The target is the ribonuclease VapC from Gammaproteobacteria.

Target sequence: MGYVKVTARVLFDTCVWIDFLRFPDGRAGDLLAEALEDDTALLCGAITTELLQGAKSSKENKQLDLIFSSIESLPCDESLWHEAGLVLQKLRQQGITVPLTDALIAVIAKKHHVDVVTLDKHFKYLPVKGWRNK

Starting minibinder sequence: ERAEEIFSRYARRIFEAADAIRREGRKGSFRYFLQIMLDFIDELDEDDDDDDRAERRAAARRFYKLFLAINRAPRGGDSEELELRIAAIAQ

The predicted pose of the binder on its target:
Amino acid sequence: MGYVKVTARVLFDTCVWIDFLRFPDGRAGDLLAEALEDDTALLCGAITTELLQGAKSSKENKQLDLIFSSIESLPCDESLWHEAGLVLQKLRQQGITVPLTDALIAVIAKKHHVDVVTLDKHFKYLPVKGWRNK
Amino acid sequence: ERAEEIFSRYARRIFEAADAIRREGRKGSFRYFLQIMLDFIDELDEDDDDDDRAERRAAARRFYKLFLAINRAPRGGDSEELELRIAAIAQ
């Protein structure tokens, strides 16, 4: 019996969900698949919005409906929106531009004390706990 | 009625698939579960003329909870009893 590597609840970035949906042999998608089987995978509005924006087929829309109905989505209140704005402002002052959605994902993950799994290098600039890009 | 019968049939398919995978020493795959769910939605849409997005979403949540319960169930339990409990959940 294999040992589950992901034991804590984890917020998977949009790119990992896309890898899961489109590539049956994708390494990042397989991490997500394992978390889904263990009920440790999480969503948030920034991620669900990007997934809907990028959906390319009726099949993907149906898959997203099933996923969004099944997987817990972490809330983002007005204070987290404000915090994301301050993060982006500070980074811009340093000459660094990251997408709004990445900033939202980071502050949500920080607020809820969960790690973010992503392929996106922008996350090295963001205030996340336990970020991984390997 | 008819939607309930379809749900019960797909719940049984999920149970049989997960149980077979567990007996072979592998956990059920969420990708395979998702395909079974897609088949359910397609069959339901053919027979249901109403635009019940909320009902599809409720069914998806019931199926995910069922998948998790089966995937975590101890191996060697009474298969018939588990099927009856699953059918009751599907009600």
């Amino acid at each position: 019996m294999g040992y589950v590597k992901v034991t804590a609840r984890v917020l998977f970035d949009t790119c990992v969900w896309i890898d899961f949906l489109r590539f049956p042999d994708g390494r990042a998608g397989d991490l997500l698949a394992e978390a889904l089987e263990d009920d440790t995978a999480l969503l948030c509005g920034a991620i669900t919005t990007e997934l809907l924006q990028g959906a390319k087929s009726s099949k993907e829309n149906k898959q997203l409906d099933l996923i969004f109905s099944s997987i817990e989505s972490l809330p983002c209140d007005e204070s987290l929106w404000h915090e994301a704005g301050l993060v982006l402002q500070k980074l811009r002052q340093q000459g660094i531009t990251v997408p709004l959605t990445d900033a939202l994902i980071a502050v949500i993950a920080k607020k809820h004390h969960v790690d973010v799994v992503t392929l996106d290098k922008h996350f090295k600039y963001l205030p996340v706990k336990g970020w991984r890009n390997k | 009625e008819r939607a309930e019968e379809i749900f019960s049939r797909y719940a049984r398919r999920i149970f049989e698939a997960a149980d077979a995978i567990r007996r072979e020493g592998r956990k059920g795959s969420f990708r395979y579960f998702l395909q079974i769910m897609l088949d359910f939605i397609d069959e339901l849409d053919e027979d249901d003329d109403d635009d019940d997005r909320a009902e599809r979403r409720a069914a998806a949540r019931r199926f995910y909870k069922l998948f998790l319960a089966i995937n975590r169930a101890p191996r060697g339990g009474d298969s018939e009893e588990l099927e009856l409990r699953i059918a009751a959940i599907a009600q």

All structures and effects of sequence changes described here are computed predictions, not measurements.

## Candidate 1: Arg53 and Leu68

Leucine in place of binder Arg53 and phenylalanine in place of Leu68, versus the starting design: predicted advantage to the start. It remains the parent, meaning the best design so far.

In the binder's helix 3, Arg53 forms a salt bridge with target Asp65, and Leu68 rests against target Asp39. Leucine cannot pair with a charge, and phenylalanine may be too bulky, but the candidate has no reliable pose to show which matters.

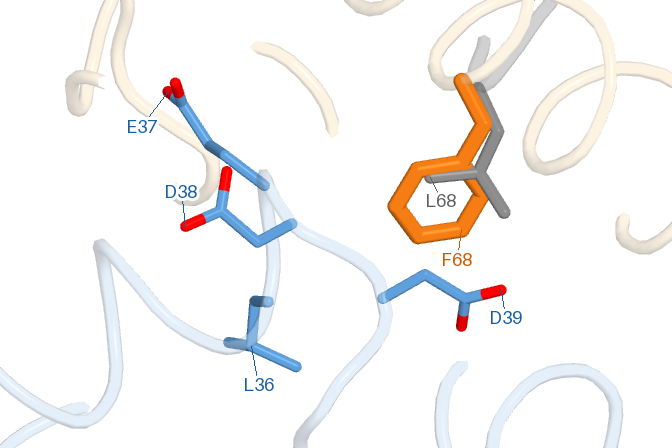
Phenylalanine (orange) in place of binder Leu68 (gray), with target Leu36, Glu37, Asp38 and Asp39 in blue. In every panel, a dashed line is a polar contact in that particular model; some don't hold up in repeat predictions, and the text doesn't count them.

## Candidate 2: Phe30, Leu34 and Ala60

With leucine in place of Phe30 and asparagine in place of both Leu34 and Ala60, predicted binding deteriorates sharply relative to the parent.

The parent's Phe30 lies against target Phe20 and Leu36, its Leu34 against target Gln63 and Leu66, and its Ala60 against that same Leu66. No convincing complex emerges for the candidate. A smaller side chain and polar amides probably cover this greasy patch poorly.

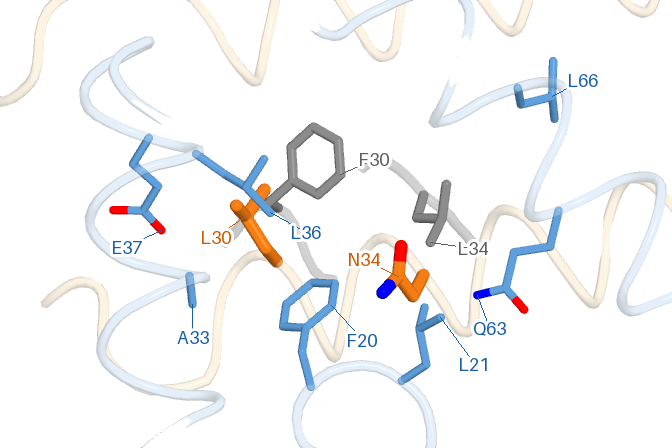
Leucine in place of Phe30 and asparagine in place of Leu34, near target Phe20, Leu36, Gln63 and Leu66.

## Candidate 3: Arg53 and Ala60

Carrying tyrosine in place of Arg53 and aspartate in place of Ala60, the binder forms a weaker predicted interaction than the parent does.

Tyrosine gives up the charge that paired with target Asp65, and aspartate puts a carboxylate where a methyl group met target Leu66. Burying that charge could be costly, though the pose is too uncertain to confirm it.

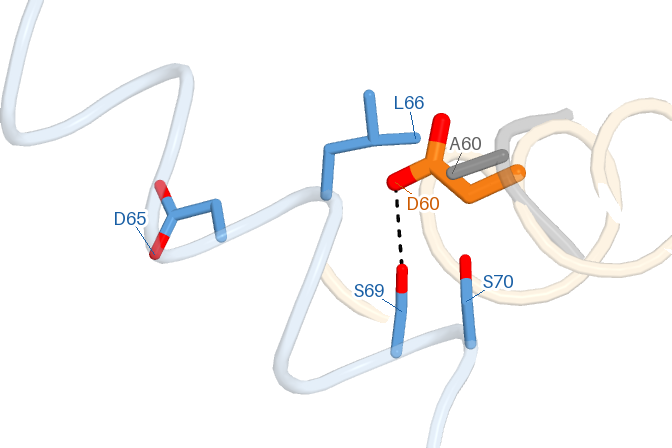
Aspartate in place of Ala60, near target Asp65, Leu66, Ser69 and Ser70.

## Candidate 4: Phe30, Tyr64 and Phe67

Under evaluation are arginine in place of Phe30, asparagine in place of Tyr64 and glutamate in place of Phe67, and the result is a far looser predicted binder than the parent.

Besides losing the Phe30 ring, the binder loses Tyr64, which hydrogen-bonds to the target's Leu36 backbone and Asp39 while covering its Ser70 and Ile71. Phe67 lay against target Glu37, which would likely repel a glutamate. The candidate cannot be placed reliably, and the effects cannot be separated.

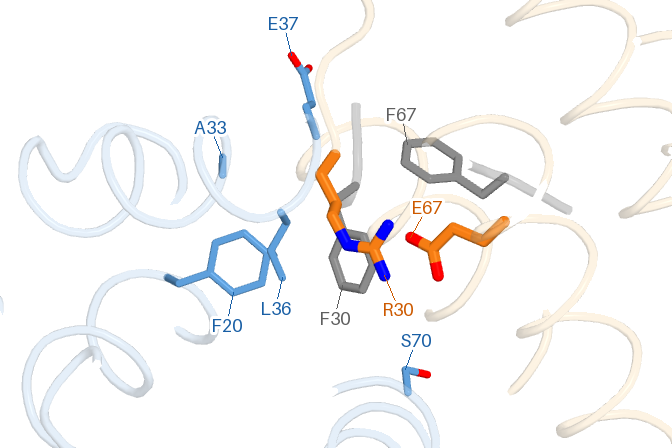
Arginine in place of Phe30 and glutamate in place of Phe67, near target Phe20, Leu36 and Glu37.

## Candidate 5: Gln35

What is modeled here is asparagine in place of Gln35, and it appears to leave binding about the same, so the parent stays.

Gln35 only grazes target Lys59, and the shorter amide makes no lasting contact. The salt bridge from binder Lys27 to target Asp38 also disappears, at no evident cost.

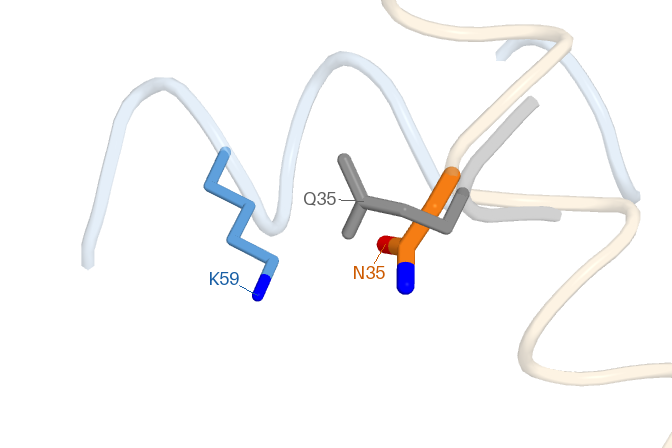
Asparagine in place of Gln35, with target Lys59.

## Candidate 6: Arg72

Threonine in place of Arg72 versus the parent: roughly a tie in predicted binding, and the replacement is not kept.

Arg72, in helix 3, just brushes target Asp38 and Asp39, while threonine holds no steady contact. Merely having a positive charge near these acids seems to add little.

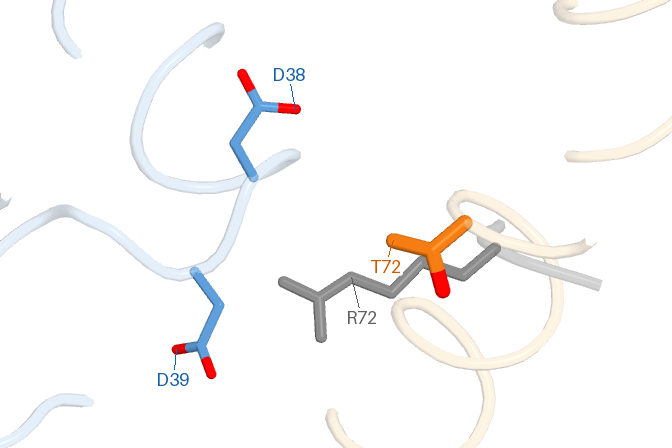
Threonine in place of Arg72, with target Asp38 and Asp39.

## Candidate 7: Arg31 and Arg57

With glutamate in place of Arg31 and methionine in place of Arg57, predicted binding deteriorates relative to the parent.

Binder Arg31 pairs with target Asp30 and leans on target Phe20 and Pro24. Binder Arg57 pairs with target Asp65 and touches target Ser69. There is no dependable new pose, but reversing one charge and removing the other plausibly suits these acidic sites badly.

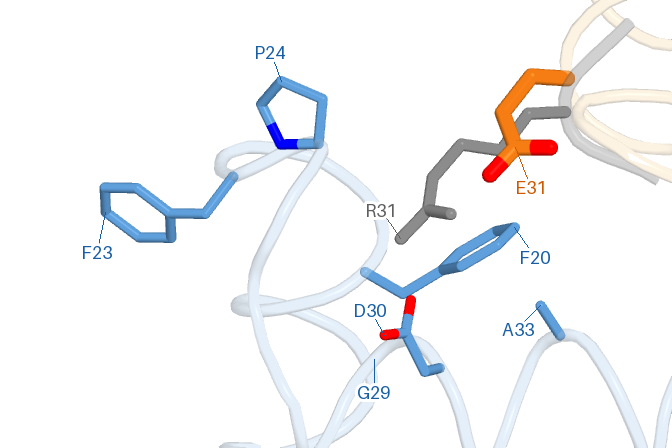
Glutamate in place of Arg31, near target Phe20, Pro24 and Asp30.

## Candidate 8: Ile41 and Leu82

Carrying tyrosine in place of Ile41 and valine in place of Leu82, the binder forms a stronger predicted interaction and becomes the parent.

Ile41, in helix 2, touched only target Leu66. Tyrosine spreads across target Lys62, Asp65 and Leu66 and hydrogen-bonds to that aspartate. Position 82, in helix 4, has no steady target contact before or after, so tyrosine is the likelier contributor, though it is not tested alone. The gain comes despite losing the links from binder Arg53 to target Asp65 (a salt bridge) and from binder Tyr64 to target Asp39 (a hydrogen bond).

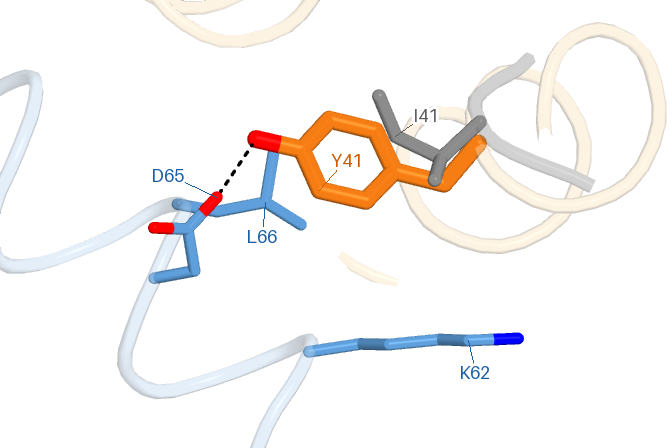
Tyrosine in place of Ile41, near target Lys62, Asp65 and Leu66.

## Candidate 9: Arg31, Leu34 and Tyr41

This time it is aspartate in place of Arg31, isoleucine in place of Leu34 and phenylalanine in place of Tyr41, giving a much looser predicted binder than the parent.

Aspartate would face target Asp30 with a like charge. Isoleucine reshapes a side chain fitted against target Phe20, Gln63 and Leu66, and phenylalanine lacks the hydroxyl that bonded to target Asp65. Any of these could hurt, and no trustworthy pose distinguishes them.

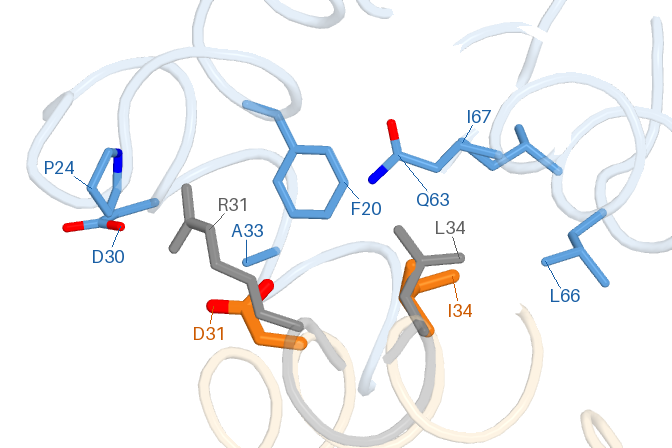
Aspartate in place of Arg31 and isoleucine in place of Leu34, overlaid on the parent's pose near target Phe20, Asp30, Gln63 and Leu66.

## Candidate 10: Lys27 and Ile86

Modeled here are arginine in place of Lys27 and valine in place of Ile86, which appear to enhance binding. Both are carried forward.

Arginine keeps lysine's salt bridge to target Asp38, and neither residue at binder position 86 engages the target steadily. Arginine's broader charged group may offer better pairing geometry, but the contacts do not explain the gain.

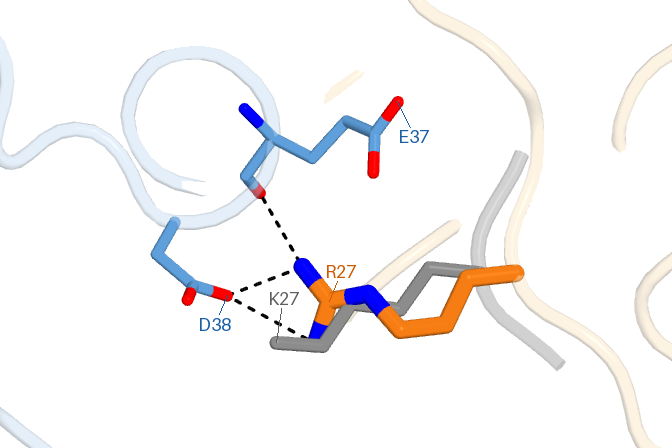
Arginine in place of Lys27, near target Glu37 and Asp38.

## Candidate 11: Ser29

Lysine in place of Ser29 versus the parent: predicted binding is about even, so serine stays.

Lysine settles against target Glu37, which serine hardly reached, and the binder shifts. Its Arg27 leaves target Asp38 for Asp19, its Arg26 meets target Asp30, and its Phe30 loses hold of target Glu37. The gains and losses seem to cancel.

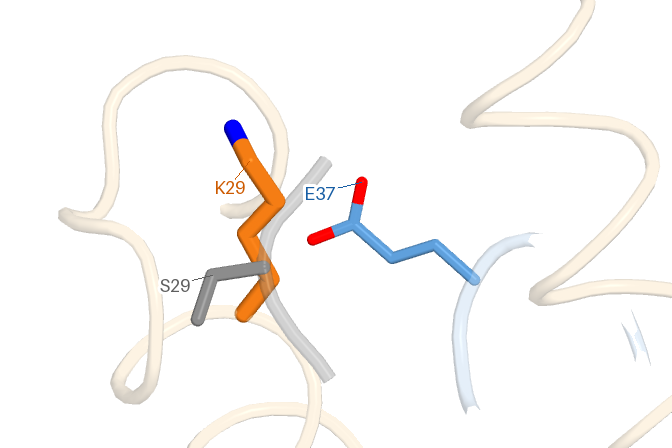
Lysine in place of Ser29, with target Glu37.

## Candidate 12: Met37 and Leu38

With tyrosine in place of Met37 and alanine in place of Leu38, predicted binding falls far below the parent's.

Tyrosine keeps methionine's contact with target Leu66 and hydrogen-bonds to target Asp65, while binder Tyr41 loses its own bond there. Alanine gives up leucine's packing against target Lys62, Gln63 and Lys59, and binder Phe30 parts from target Glu37. The gap left by alanine is a plausible cause, although it is not isolated.

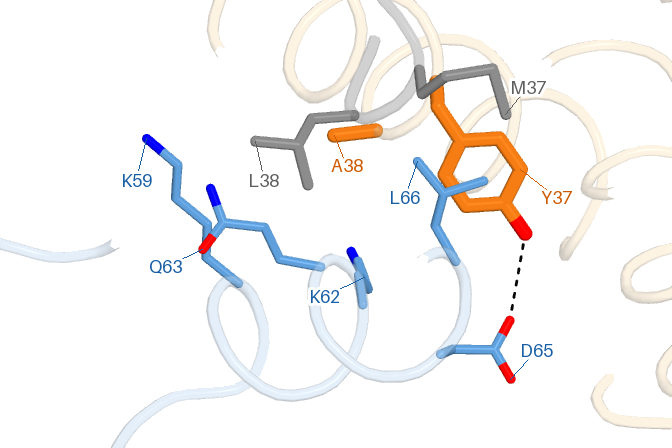
Tyrosine in place of Met37 and alanine in place of Leu38, near target Lys59, Lys62, Asp65 and Leu66.

## Candidate 13: Arg31 and Leu68

Carrying glutamine in place of Arg31 and lysine in place of Leu68, the binder is expected to interact far more weakly than the parent.

Glutamine only skims target Phe20, losing arginine's contacts with target Pro24 and Asp30. Binder Arg27 and Phe30 also release target Asp38 and Glu37, respectively. Lysine adds a salt bridge to target Asp39, where leucine simply packed, but this evidently does not compensate.

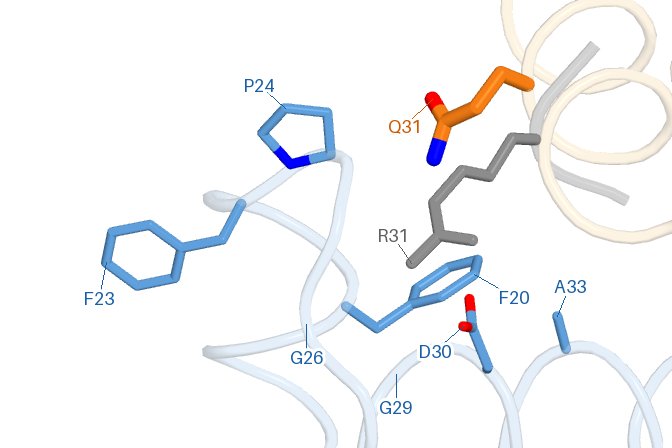
Glutamine in place of Arg31, near target Phe20, Pro24 and Asp30.

## Candidate 14: Leu38, Tyr41 and Glu46

Being evaluated are valine in place of Leu38 and arginine in place of both Tyr41 and Glu46, and the predicted binding is far looser than the parent's.

Of leucine's contacts, valine retains only target Lys62. Arg41 trades the ring's broad packing for a salt bridge to target Asp65, while binder Arg57 loses its bridge to that acid, suggesting competition. Binder position 46, in a loop, stays clear of the interface.

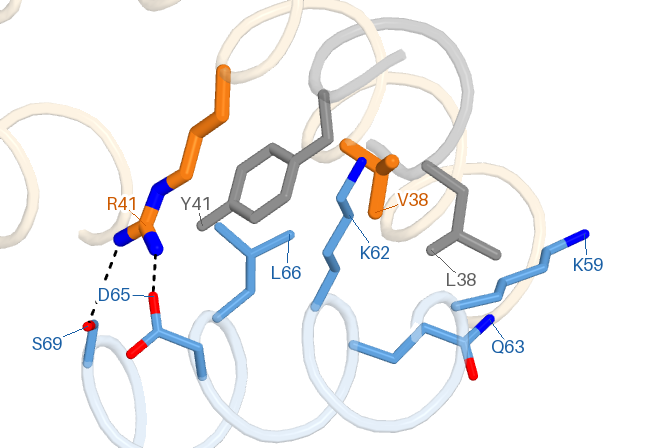
Valine in place of Leu38 and arginine in place of Tyr41, near target Lys62, Asp65 and Leu66.

## Candidate 15: Arg31, Met37 and Leu38

The model now has histidine in place of Arg31, tyrosine in place of Met37 and valine in place of Leu38, and together they appear to enhance binding. This becomes the parent.

Histidine gives up the salt bridge to target Asp30 but nestles against target Phe20 and Leu21, hydrogen-bonding to the former's backbone. Tyr37 again meets target Leu66 and bonds to target Asp65, and Val38 touches target Lys62. The binder shifts: its Arg26 reaches target Glu34 and pairs with target Glu37, which its Phe30 leaves, and its Arg27 releases target Asp38.

Tyr37 and Val38 each appeared in a much poorer candidate, so their value probably depends on the accompanying replacements.

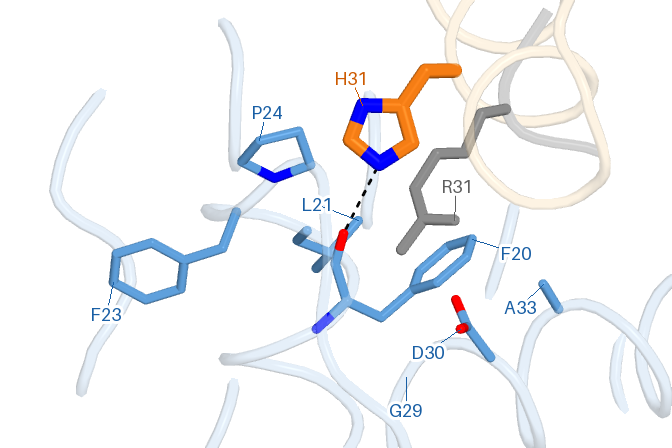
Histidine in place of Arg31, near target Phe20, Leu21 and Asp30.

## Candidate 16: Tyr37

Histidine in place of Tyr37 versus the parent: a large predicted advantage to the parent.

Histidine still touches target Leu66 but makes no hydrogen bond to target Asp65. Farther off, binder Arg26 loses packing against target Glu34 and Glu37, and binder Arg27 loses the parent's salt bridge to target Asp19. This lone replacement suggests that tyrosine's longer reach helps seat the whole helix.

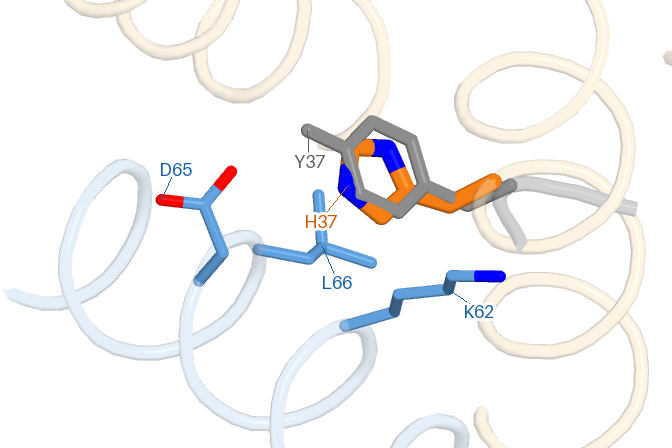
Histidine in place of Tyr37, near target Lys62, Asp65 and Leu66.

## Candidate 17: Arg26

With leucine in place of Arg26, predicted binding improves relative to the parent, and the replacement is kept.

Leucine covers target Ala33, Glu34 and Glu37 as arginine did, without the salt bridge. Binder Phe30 and Leu34 now reach target Ile67, and binder Tyr37 reaches target Lys62, although binder Arg27 loses a bond to the target's Asp25 backbone and binder Phe33 leaves target Leu66. Nonpolar packing may matter more here than charge, since even glutamates offer methylene groups to lean on.

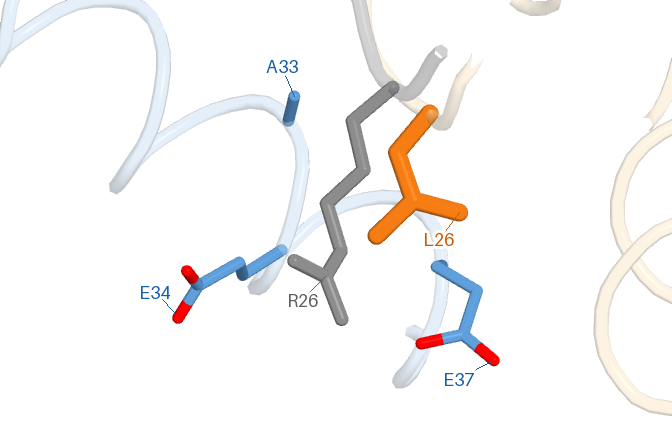
Leucine in place of Arg26, near target Ala33, Glu34 and Glu37.

## The resulting design

Candidate 17 is the best overall, with far better predicted binding than the start. It carries Leu26, Arg27, His31, Tyr37, Val38, Tyr41, Val82 and Val86.

Final sequence: ERAEEIFSRYARRIFEAADAIRREGLRGSFHYFLQIYVDFYDELDEDDDDDDRAERRAAARRFYKLFLAINRAPRGGDSEEVELRVAAIAQ

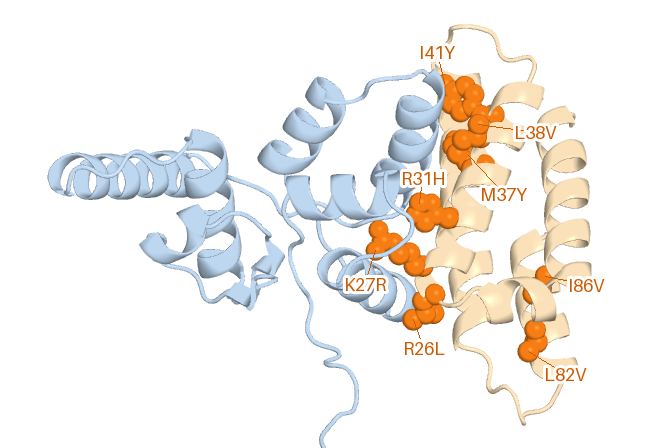
The final complex, with the target pale blue, the binder pale orange and side chains that differ from the start as orange spheres.

## What the predictions favor

Binder helices 2 and 3 carry the interface. At its center, the predictions favor nonpolar Phe30, Leu34 and Ala60 over the target's Phe20, Leu36, Leu66 and Ile67. Alongside, binder Tyr64, Phe67 and Leu68 cover target Leu36, Glu37 and Asp39. These positions were only changed in combinations, so their individual weights are uncertain.

Facing target Lys62 and Asp65, the favored arrangement is tyrosine at binder positions 37 and 41, with at least valine's bulk at 38. Single replacements support tyrosine over histidine at 37 and leucine over arginine at 26. Position 31 seems to need both packing against target Phe20 and a polar bond, which histidine and arginine each supply. In the final model, salt bridges join binder Arg27 to target Asp19 and Asp30, binder Asp42 to target Lys62, and binder Arg56 to target Asp65.

The predictions argue against combinations that put polar groups in the hydrophobic center, acids or glutamine at 31, alanine at 38 or arginine at 41. A new salt bridge does not make up for lost packing in these candidates, and the peripheral replacements at binder positions 29, 35 and 72 make little predicted difference.